Side-chain substitutions in an antibody Fv against a bacterial nucleotide pyrophosphohydrolase

The target is a bacterial nucleotide pyrophosphohydrolase, with the sequence: MKVSEYQNLAARTINPELTNNELEKHALFGMVGEIGEIHSIYQKTYQGHRINPEHLKKELGDLLWFISEFCTASEWTMEEIMQMNIDKLKSRYPEGFDTDNSLHRSEEDI

The starting Fv, with its heavy chain (HC) and light chain (LC) each numbered sequentially, is: VH: QVQLKESGPGLVAPSQSLSITCTVSGFLFIYSFINWVRQPPGKGLEWLGMINFAEYTAYNSALKSRLSISKDNSKSQVFLKMNSLHTDDTARYYCARVYKDYIDYWGQGTTLTVSS VL: DIQMTQSPASLSASVGETVTITCRASGNVGGELAWYQQKQGKSPQLLVYYADNLEDGVPSRFSGSGSGTQYSLKINSLQPEDFGSYYCQHNEDNRLTFGGGTKLEIK

The predicted pose of the binder on its target:
């Protein structure tokens, strides 16, 4: 599945009656909520629960859905956001990960 | 460069139907919120309706029974249809992009005259 | 439905004067209010969004203010190019409502 295809399919499940600003807020709240769900999965291991990998994948998918909603509301493609992040990482780690570069960020990254 | 361009018939007789096309370029059309606004000669702005990324539509309640808005993503076009035209429908018709709940780009508008 | 009452309906002023146009909403709009300028024969253009934020390229002599139900557009040191019509606008649930407009004529 291409990223653009995912974003279009995810958009079919967005509440279409919300405004741009309401969609952005809904997406931000949803991202925080999904981070909370993922956190809860790991927190429960201190109570003897096992991590279910399929459950974790589903929560990561829900997080991705909210990121997609935010992009749609902002009229951005997810691809352009991903490319911007890759360009930033290439500036920071031109040869791949290295500890010196992670401690001394270039001004281009900001 | 963001552009919206309206095209329509110019002159239409009363009781006929109007069809106006908005052709857009320079932005990601499939996720956009496109609105229609009209302005009678010498008068203010009147919102007609909108269509969004999901083809959800909302209409001016006073005109709802006569309006239909649709889109074609493959052509980057939005369509306004209005039935049962009256001389009071004489106006300049604009398409406009709503972003973050306000209009940031307007088309040039196209004039419709309803006259016998 | 929120209604926007704009005043005055028309206004004449001299270059260099300061003018204020008001917009009253029938209910609290929470600062979700825009102002548009329309010069004769042209499409409207955004001046102010979210009550008090100037759109890029708008001269600093324009300012928006207000909260709740009462909003204002102020033009300091009026210039000849400022004549035209001004509209406030609110977006409620994807439904746009415009004020009736203010026609500003320069003496």
């Amino acid at each position: 599945m291409k990223v653009s295809e995912y974003q279009n399919l995810a958009a079919r499940t967005i509440n279409p009656e919300l405004t741009n600003n309401e969609l952005e807020k809904h997406a931000l709240f949803g991202m925080v909520g999904e981070i909370g769900e993922i956190h809860s999965i790991y927190q429960k291991t201190y109570q003897g629960h096992r991590i279910n990998p399929e459950h974790l994948k589903k929560e990561l998918g829900d997080l991705l859905w909210f990121i997609s909603e935010f992009c749609t509301a902002s009229e951005w493609t997810m691809e352009e956001i991903m490319q911007m992040n890759i360009d930033k990482l290439k500036s920071r780690y031109p040869e791949g990960f290295d500890t010196d570069n992670s401690l001394h960020r270039s001004e281009e990254d900001i | 460069q963001v552009q919206l361009k309206e095209s329509g018939p110019g002159l239409v007789a009363p009781s006929q139907s109007l069809s106006i096309t908005c052709t857009v370029s320079g932005f990601l059309f499939i996720y956009s919120f496109i609105n229609w606004v009209r302005q009678p000669p010498g008068k203010g702005l009147e919102w007609l309706g909108m269509i969004n990324f999901a083809e959800y539509t909302a209409y001016n309640s006073a005109l709802k029974s006569r309006l239909s808005i649709s889109k074609d993503n493959s052509k980057s076009q939005v369509f306004l249809k209005m039935n049962s035209l009256h001389t009071d429908d004489t106006a300049r018709y604009y398409c406009a992009r709503v972003y973050k709940d306000y209009i940031d780009y307007w088309g040039q508008g196209t004039t419709l005259t309803v006259s016998s | 439905d929120i209604q926007m009452t704009q005043s005055p309906a028309s206004l004449s002023a001299s270059v260099g004067e300061t003018v204020t146009i008001t917009c009253r909403a029938s209910g609290n709009v929470g600062g979700e209010l825009a102002w548009y300028q329309q010069k004769q024969g042209k499409s409207p253009q955004l001046l102010v969004y979210y009550a008090d934020n100037l759109e890029d390229g708008v001269p600093s002599r324009f300012s928006g203010s207000g909260s709740g139900t009462q909003y204002s557009l102020k033009i300091n040191s009026l210039q000849p190019e400022d004549f035209g019509s001004y509209y406030c606008q609110h977006n409620e649930d994807n439904r746009l409502t415009f004020g009736g407009g203010t026609k500003l004529e320069i003496k």

The structures and binding effects described here, however plausible, are computed and have not been measured.

The first variant changes HC lysine 100 to isoleucine and HC aspartate 101 to serine. Predicted binding is much weaker than for the starting design. Originally, these CDR-H3 residues make a cluster of polar contacts: HC Lys100 forms a salt bridge with target Glu24 and a backbone hydrogen bond to Asn20, while HC Asp101 hydrogen-bonds to the target's Thr19, Asn21 and Asn20 backbone. Isoleucine cannot form a salt bridge, and serine has less reach than aspartate. The variant has no reliable modelled placement, and either substitution could be responsible. The starting design remains the current lead.

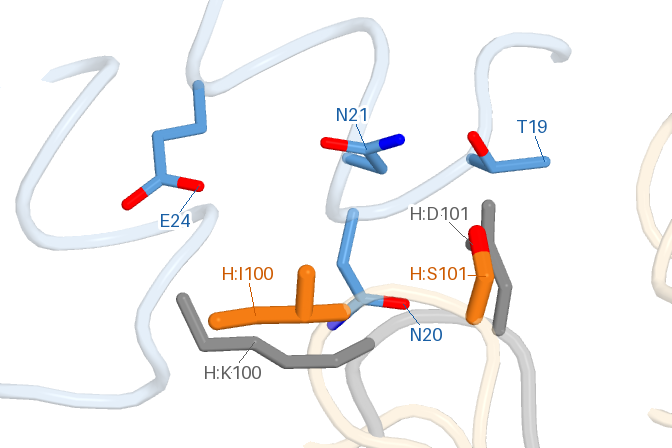
HC lysine 100 to isoleucine and HC aspartate 101 to serine near target Thr19, Asn20, Asn21 and Glu24, with old side chains gray, new ones orange and target residues blue. Dashes in these pictures mark polar contacts in a single prediction; the text counts only contacts that most of the models share.

Changing LC asparagine 94 to arginine sends computed binding sharply down. In the current lead, this CDR-L3 asparagine hydrogen-bonds to the backbone of target Glu17 and Leu18 and rests against Thr19. With arginine, no dependable complex emerges. Backbone groups must be met at a precise distance, so a compact amide probably fits where a long, charged side chain does not.

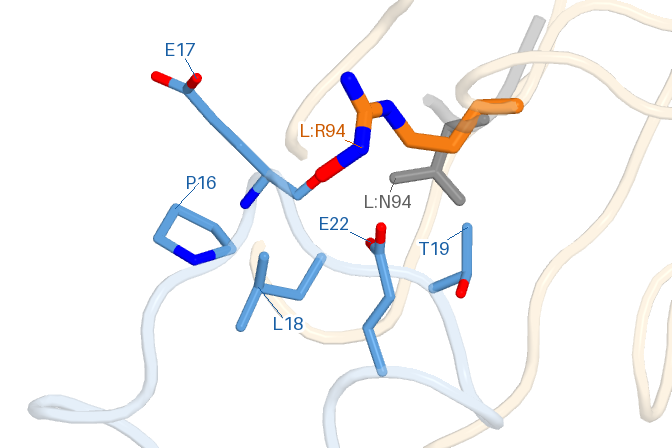
LC asparagine 94 to arginine, beside target residues Pro16 through Thr19 and Glu22.

HC tyrosine 31 to leucine, in CDR-H1, is computed to be strongly unfavorable. The tyrosine lies against target Gln7, Thr72 and Glu75 and hydrogen-bonds to Asn8. Leucine is hydrophobic but has neither the flat face nor the length of the ring, and it may be unable to span these residues. Its own contacts are unknown because the variant's position on the target is uncertain.

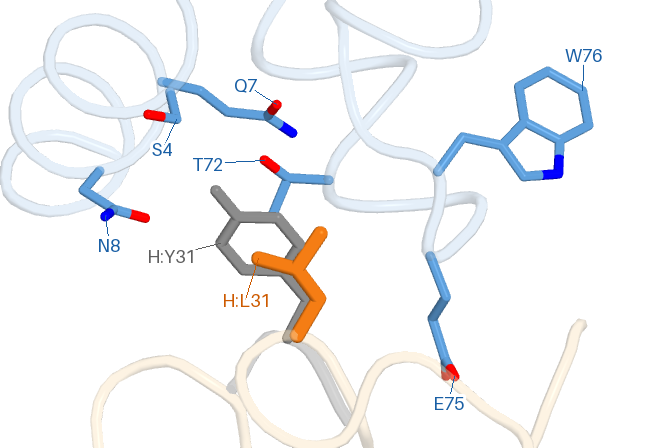
HC tyrosine 31 to leucine, with target Gln7, Asn8, Thr72 and Glu75.

The next variant pairs HC tyrosine 56 to lysine with LC asparagine 94 to tyrosine, and predicted binding is far weaker. Both original residues engage one target loop, HC Tyr56 covering Pro16 and Glu17 and LC Asn94 bonding to its backbone. The pair removes a ring from the proline, a common partner for aromatic side chains, and puts a bulky group in place of the small amide. No trustworthy structure results, and the two effects cannot be separated.

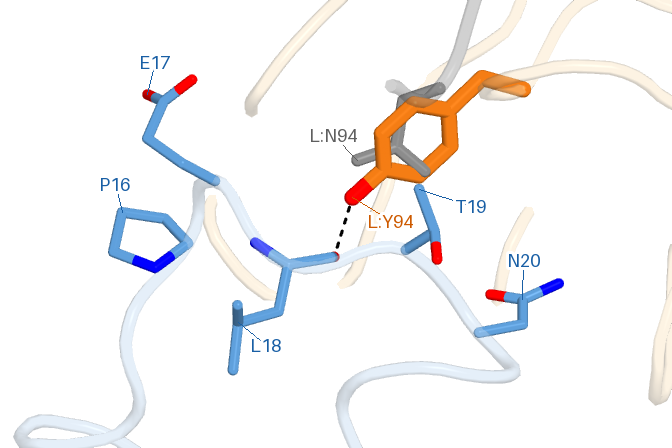
LC asparagine 94 to tyrosine, alongside target residues Pro16 through Asn20.

With HC arginine 97 changed to lysine, computed binding goes up. Both side chains form a salt bridge from CDR-H3 to target Glu75. Nearby, HC Tyr31 loses contact with Glu75, and HC Tyr99 loses its hydrogen bond to the backbone of target Ser74. The smaller charged group may fit more comfortably, but the contacts do not explain the gain. This variant becomes the current lead.

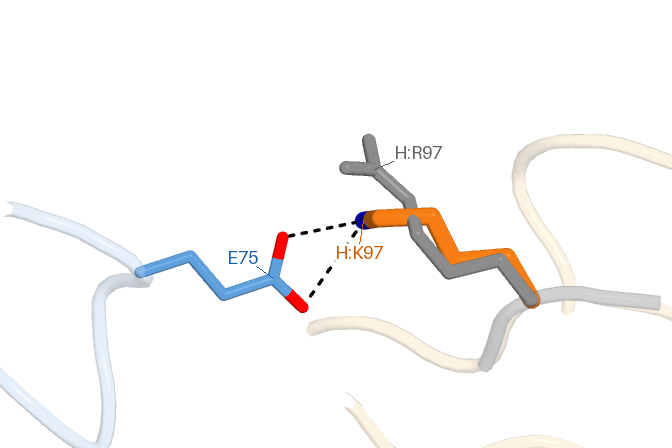
HC arginine 97 to lysine, next to target Glu75.

Combining HC isoleucine 30 to phenylalanine with HC serine 32 to aspartate makes predicted binding much weaker. In the current lead, HC Ile30 only grazes target Asn8, and HC Ser32 only grazes Glu75. An aspartate might repel that glutamate, or the larger ring might disturb CDR-H1. With no reliable model of the complex, both explanations remain open.

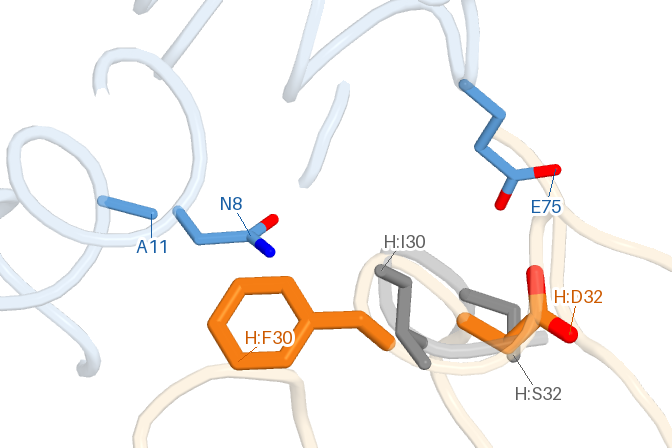
HC isoleucine 30 to phenylalanine and HC serine 32 to aspartate, with target Asn8, Ala11 and Glu75.

HC aspartate 101 to threonine is computed to be unfavorable. In the current lead, the aspartate hydrogen-bonds to target Thr19 and to the backbone of Asn20 and Asn21. Threonine still touches Asn21 but makes none of these bonds, while HC Phe33 loses contact with target Leu23 and HC Tyr99 with Glu75. A carboxylate is well suited to the exposed backbone NH groups at the start of a helix, and a lone hydroxyl appears to be a poor replacement.

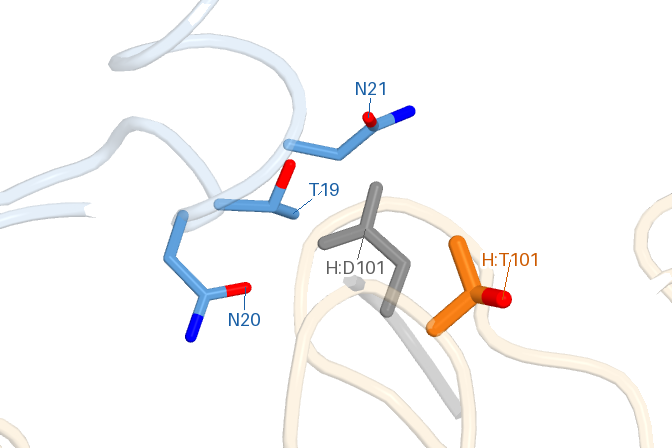
HC aspartate 101 to threonine, with target Thr19, Asn20 and Asn21.

Computed binding goes down steeply when HC leucine 28 becomes aspartate. The CDR-H1 leucine sits against target Trp76 and Thr77, whereas the aspartate gives up those contacts and lies near the like charge of Glu80. Farther away, HC Phe33 parts from target Leu23, and HC Asp101 loses its hydrogen bonds to Thr19 and Asn20. Exchanging a nonpolar contact for charge repulsion probably unsettles the wider interface.

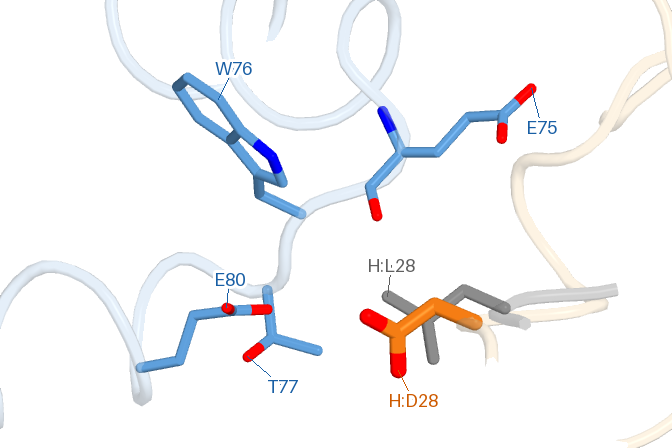
HC leucine 28 to aspartate, with target Glu75, Trp76, Thr77 and Glu80.

A variant with HC phenylalanine 33 to serine and HC phenylalanine 53 to leucine has far weaker predicted binding. HC Phe33 contacts target Thr19, Asn20 and Leu23, but serine makes no lasting contact. HC Phe53, in CDR-H2, fits against target Ile14 and Leu23, whereas leucine merely brushes Ala11, Ile14 and Thr72. HC Lys100 and HC Asp101 also trade some hydrogen bonds for others. Uncovering the hydrophobic patch is a likely cost, although neither substitution can be blamed individually.

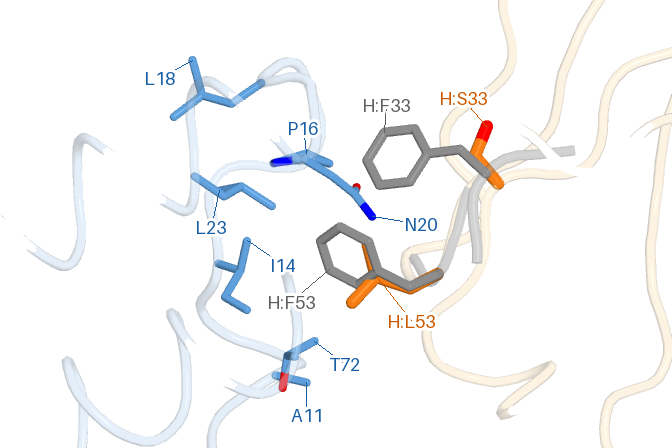
HC phenylalanine 53 to leucine and HC phenylalanine 33 to serine, with target Ile14, Asn20, Leu23 and Thr72.

HC phenylalanine 33 to valine, together with HC tyrosine 56 to aspartate, is computed to be highly unfavorable. The pair takes one ring away from target Thr19, Asn20 and Leu23 and another from Pro16 and Glu17. Aspartate could also bring a negative charge close to Glu17. That repulsion is conjecture, since the variant cannot be placed on the target with any certainty.

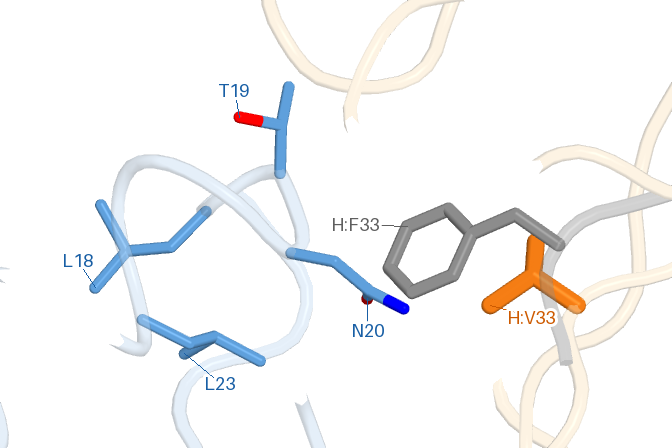
HC phenylalanine 33 to valine, with target Leu18, Thr19, Asn20 and Leu23.

When HC alanine 54 becomes lysine and HC tyrosine 102 becomes arginine, predicted binding is stronger. The CDR-H2 alanine touches only target Pro16. Lysine lies along Arg12, Ile14 and Pro16 and hydrogen-bonds to the backbone of Ala11, Arg12 and Ile14, where a target helix ends and presents carbonyl oxygens suited to an ammonium group. Neither residue at HC 102 makes sustained contact with the target.

Elsewhere, HC Tyr99 regains its bond to target Ser74, and HC Lys100 settles against Asn20 and Asn21. HC Phe33 loses target Leu23, and HC Asp101 loses its bonds to Thr19 and Asn20. The new lysine is the more apparent explanation for the gain, but it is not tested alone. Both substitutions pass into the current lead.

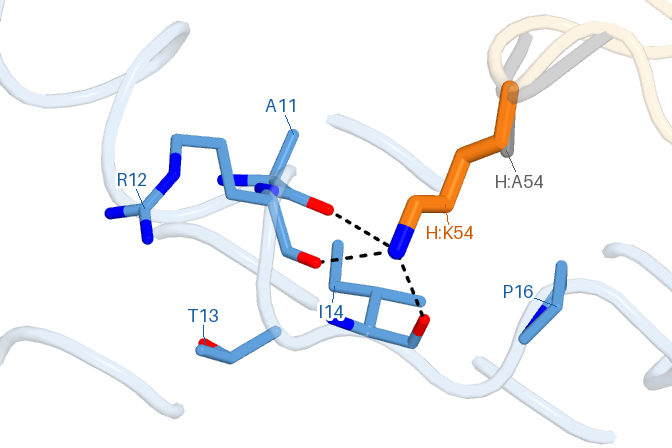
HC alanine 54 to lysine, with target Ala11, Arg12, Ile14 and Pro16.

HC tyrosine 31 to aspartate with HC phenylalanine 53 to tyrosine brings computed binding down by a wide margin. The first removes the ring from target Gln7 and Thr72, and the second adds a hydroxyl to a ring that meets Ile14, Leu23 and Thr72. Losing the aromatic surface or burying a polar group could each be costly, but no dependable structure is available to distinguish them.

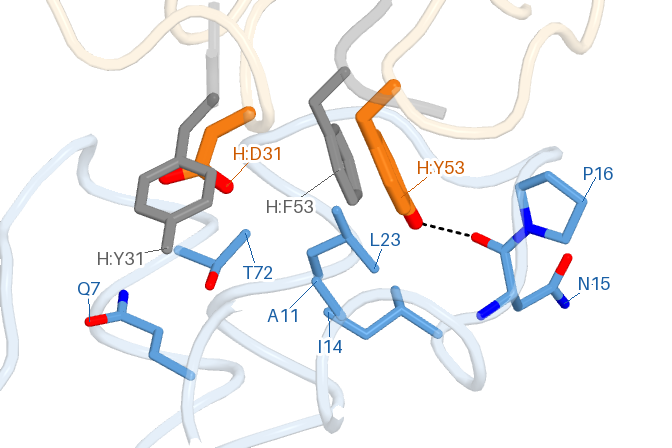
HC phenylalanine 53 to tyrosine and HC tyrosine 31 to aspartate, with target Gln7, Ile14, Leu23 and Thr72.

HC phenylalanine 33 to aspartate leaves predicted binding about the same. By now the ring contacts just Thr19 and Asn20 on the target. Aspartate makes only glancing contact with Asn20 and Glu75, and LC Asn94 slips away from Thr19. The ring thus seems dispensable in the current lead. This hints that the earlier paired losses owe much to HC 53 and HC 56, although those variants had a different background. Phenylalanine is retained.

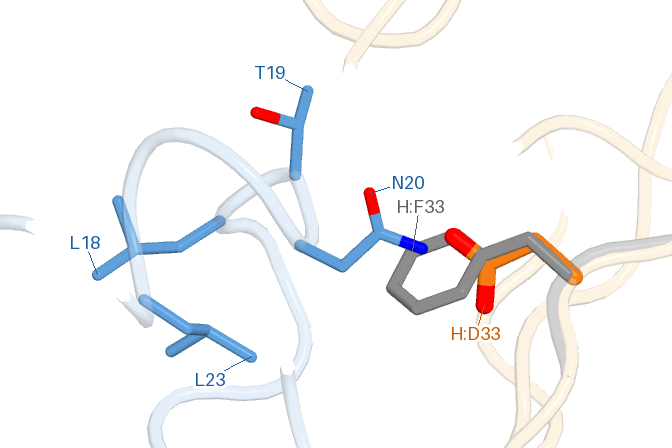
HC phenylalanine 33 to aspartate, with target Leu18, Thr19, Asn20 and Leu23.

The combination of HC serine 32 to isoleucine and LC asparagine 91 to histidine is computed to be favorable. Isoleucine, like serine, hardly reaches target Glu75. In CDR-L3, histidine rests on target Thr19, which the asparagine only skimmed, while LC Asn94 loses its contact there. HC Val98 gains a backbone hydrogen bond to target Asn20, and HC Asp104 comes near the like charge of Glu75. A closer fit around Thr19 and Asn20 may outweigh that repulsion, though the credit belongs to the pair. Both substitutions join the current lead.

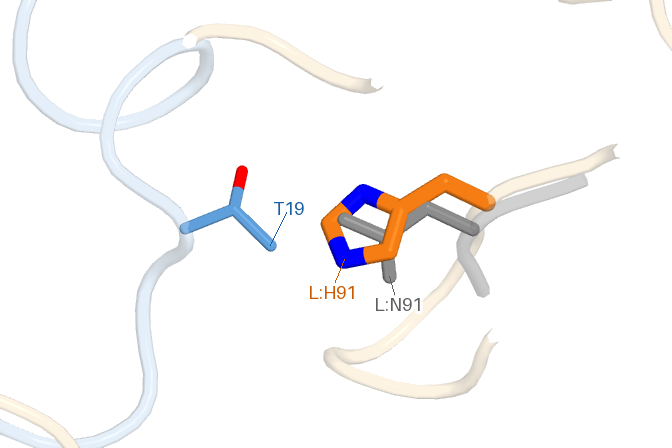
LC asparagine 91 to histidine, beside target Thr19.

Predicted binding is much weaker with HC aspartate 101 to phenylalanine and LC asparagine 94 to serine. In the current lead, HC Asp101 hydrogen-bonds to target Asn21, and LC Asn94 to the backbone of Glu17. A phenyl ring cannot replace the first bond, and serine may be too short for the second. The complex is too uncertain to confirm this, but the result agrees with the other losses at both positions.

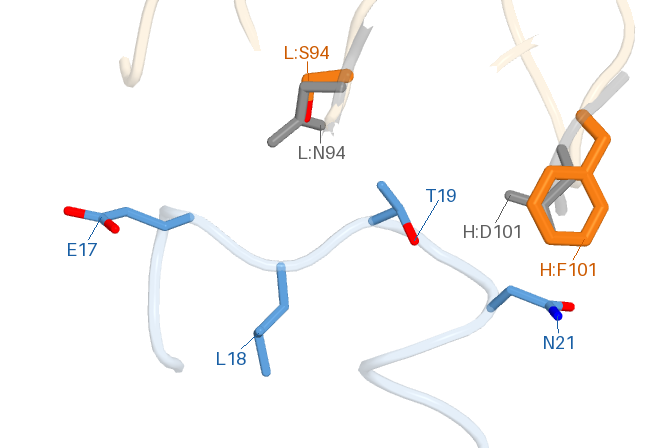
HC aspartate 101 to phenylalanine and LC asparagine 94 to serine, with target Glu17, Leu18, Thr19 and Asn21.

Changing HC tyrosine 31 to threonine makes computed binding go down. Threonine touches target Thr72 and Glu75 but loses the tyrosine's contact with Gln7 and its hydrogen bond to Asn8. HC Lys54 also loses its packing against target Arg12, and LC Tyr50 its bond to Asn21. As with leucine, the side chain seems too short to bridge the site, although the contacts do not show why threonine costs less.

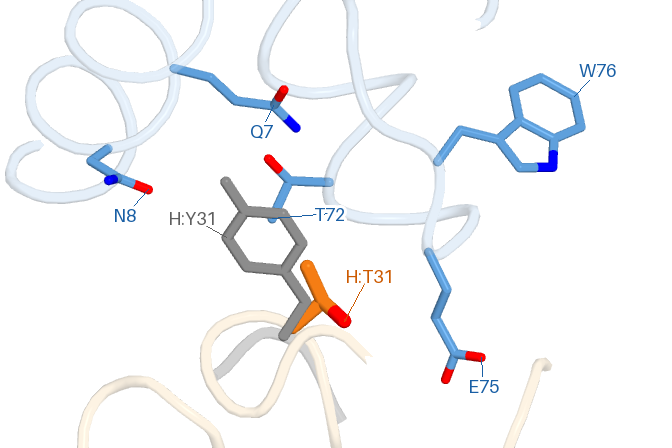
HC tyrosine 31 to threonine, with target Gln7, Asn8, Thr72 and Glu75.

HC isoleucine 30 to lysine with HC tyrosine 56 to phenylalanine is computed to be roughly neutral. Lysine turns a marginal contact with target Asn8 into packing and a hydrogen bond, while HC Leu28 loses contact with target Trp76. Phenylalanine covers target Pro16 and Glu17 as tyrosine does, suggesting that the ring matters more than its hydroxyl. Neither substitution is carried forward.

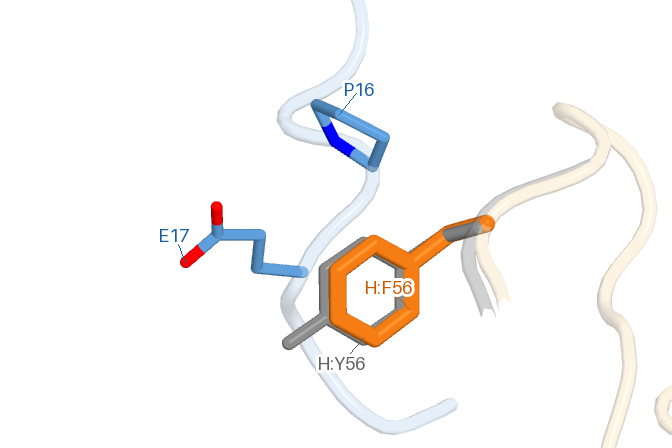
HC tyrosine 56 to phenylalanine, with target Pro16 and Glu17.

With HC tyrosine 31 changed to tryptophan, computed binding is essentially unchanged. The indole keeps the contacts with target Gln7 and Thr72 and adds Ala11, but does not hydrogen-bond to Asn8. Set beside the leucine, aspartate and threonine variants, this suggests that a large aromatic face is the main requirement here. Tyrosine stays.

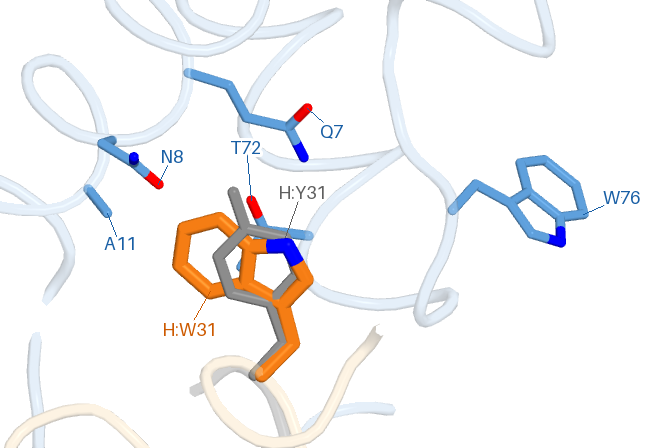
HC tyrosine 31 to tryptophan, with target Gln7, Asn8, Ala11 and Thr72.

The best design overall carries HC serine 32 to isoleucine, HC alanine 54 to lysine, HC arginine 97 to lysine, HC tyrosine 102 to arginine and LC asparagine 91 to histidine. Its predicted binding is much stronger than that of the starting design, and its interface is modelled with confidence. Its sequence is: VH: QVQLKESGPGLVAPSQSLSITCTVSGFLFIYIFINWVRQPPGKGLEWLGMINFKEYTAYNSALKSRLSISKDNSKSQVFLKMNSLHTDDTARYYCAKVYKDRIDYWGQGTTLTVSS VL: DIQMTQSPASLSASVGETVTITCRASGNVGGELAWYQQKQGKSPQLLVYYADNLEDGVPSRFSGSGSGTQYSLKINSLQPEDFGSYYCQHHEDNRLTFGGGTKLEIK

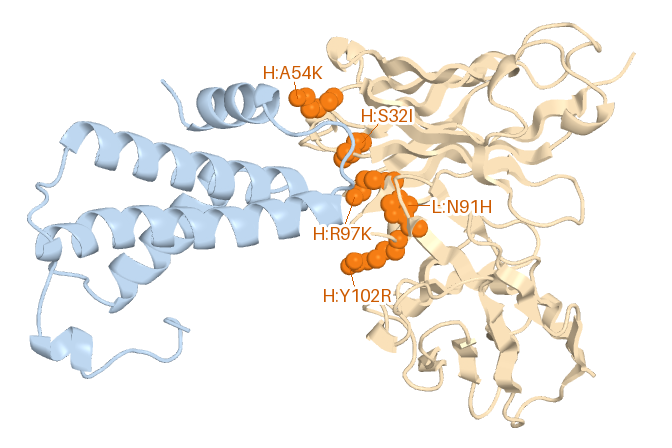
The final complex, with the target pale blue, the binder pale orange and side chains that differ from the start shown as orange spheres.

Against this target, the predictions favor a large aromatic residue at HC 31 over Gln7 and Thr72, and leucine at HC 28 against Trp76 and Thr77. Paired substitutions also point to phenylalanine at HC 53 on the Ile14 and Leu23 patch, and to a ring at HC 56 over Pro16. HC 33 appears more tolerant.

The favored polar contacts are LC Asn94 to the target's Glu17 backbone, HC Asp101 to Asn21 and HC Lys97 to Glu75. HC Lys100 at target Glu24, HC Lys54 at the helix end around Arg12 and LC His91 on Thr19 are also supported, though only by paired changes. The predictions argue against nonaromatic side chains at HC 31, bulk at LC 94, loss of the HC 101 carboxylate, and a negative charge at HC 28 near target Glu80.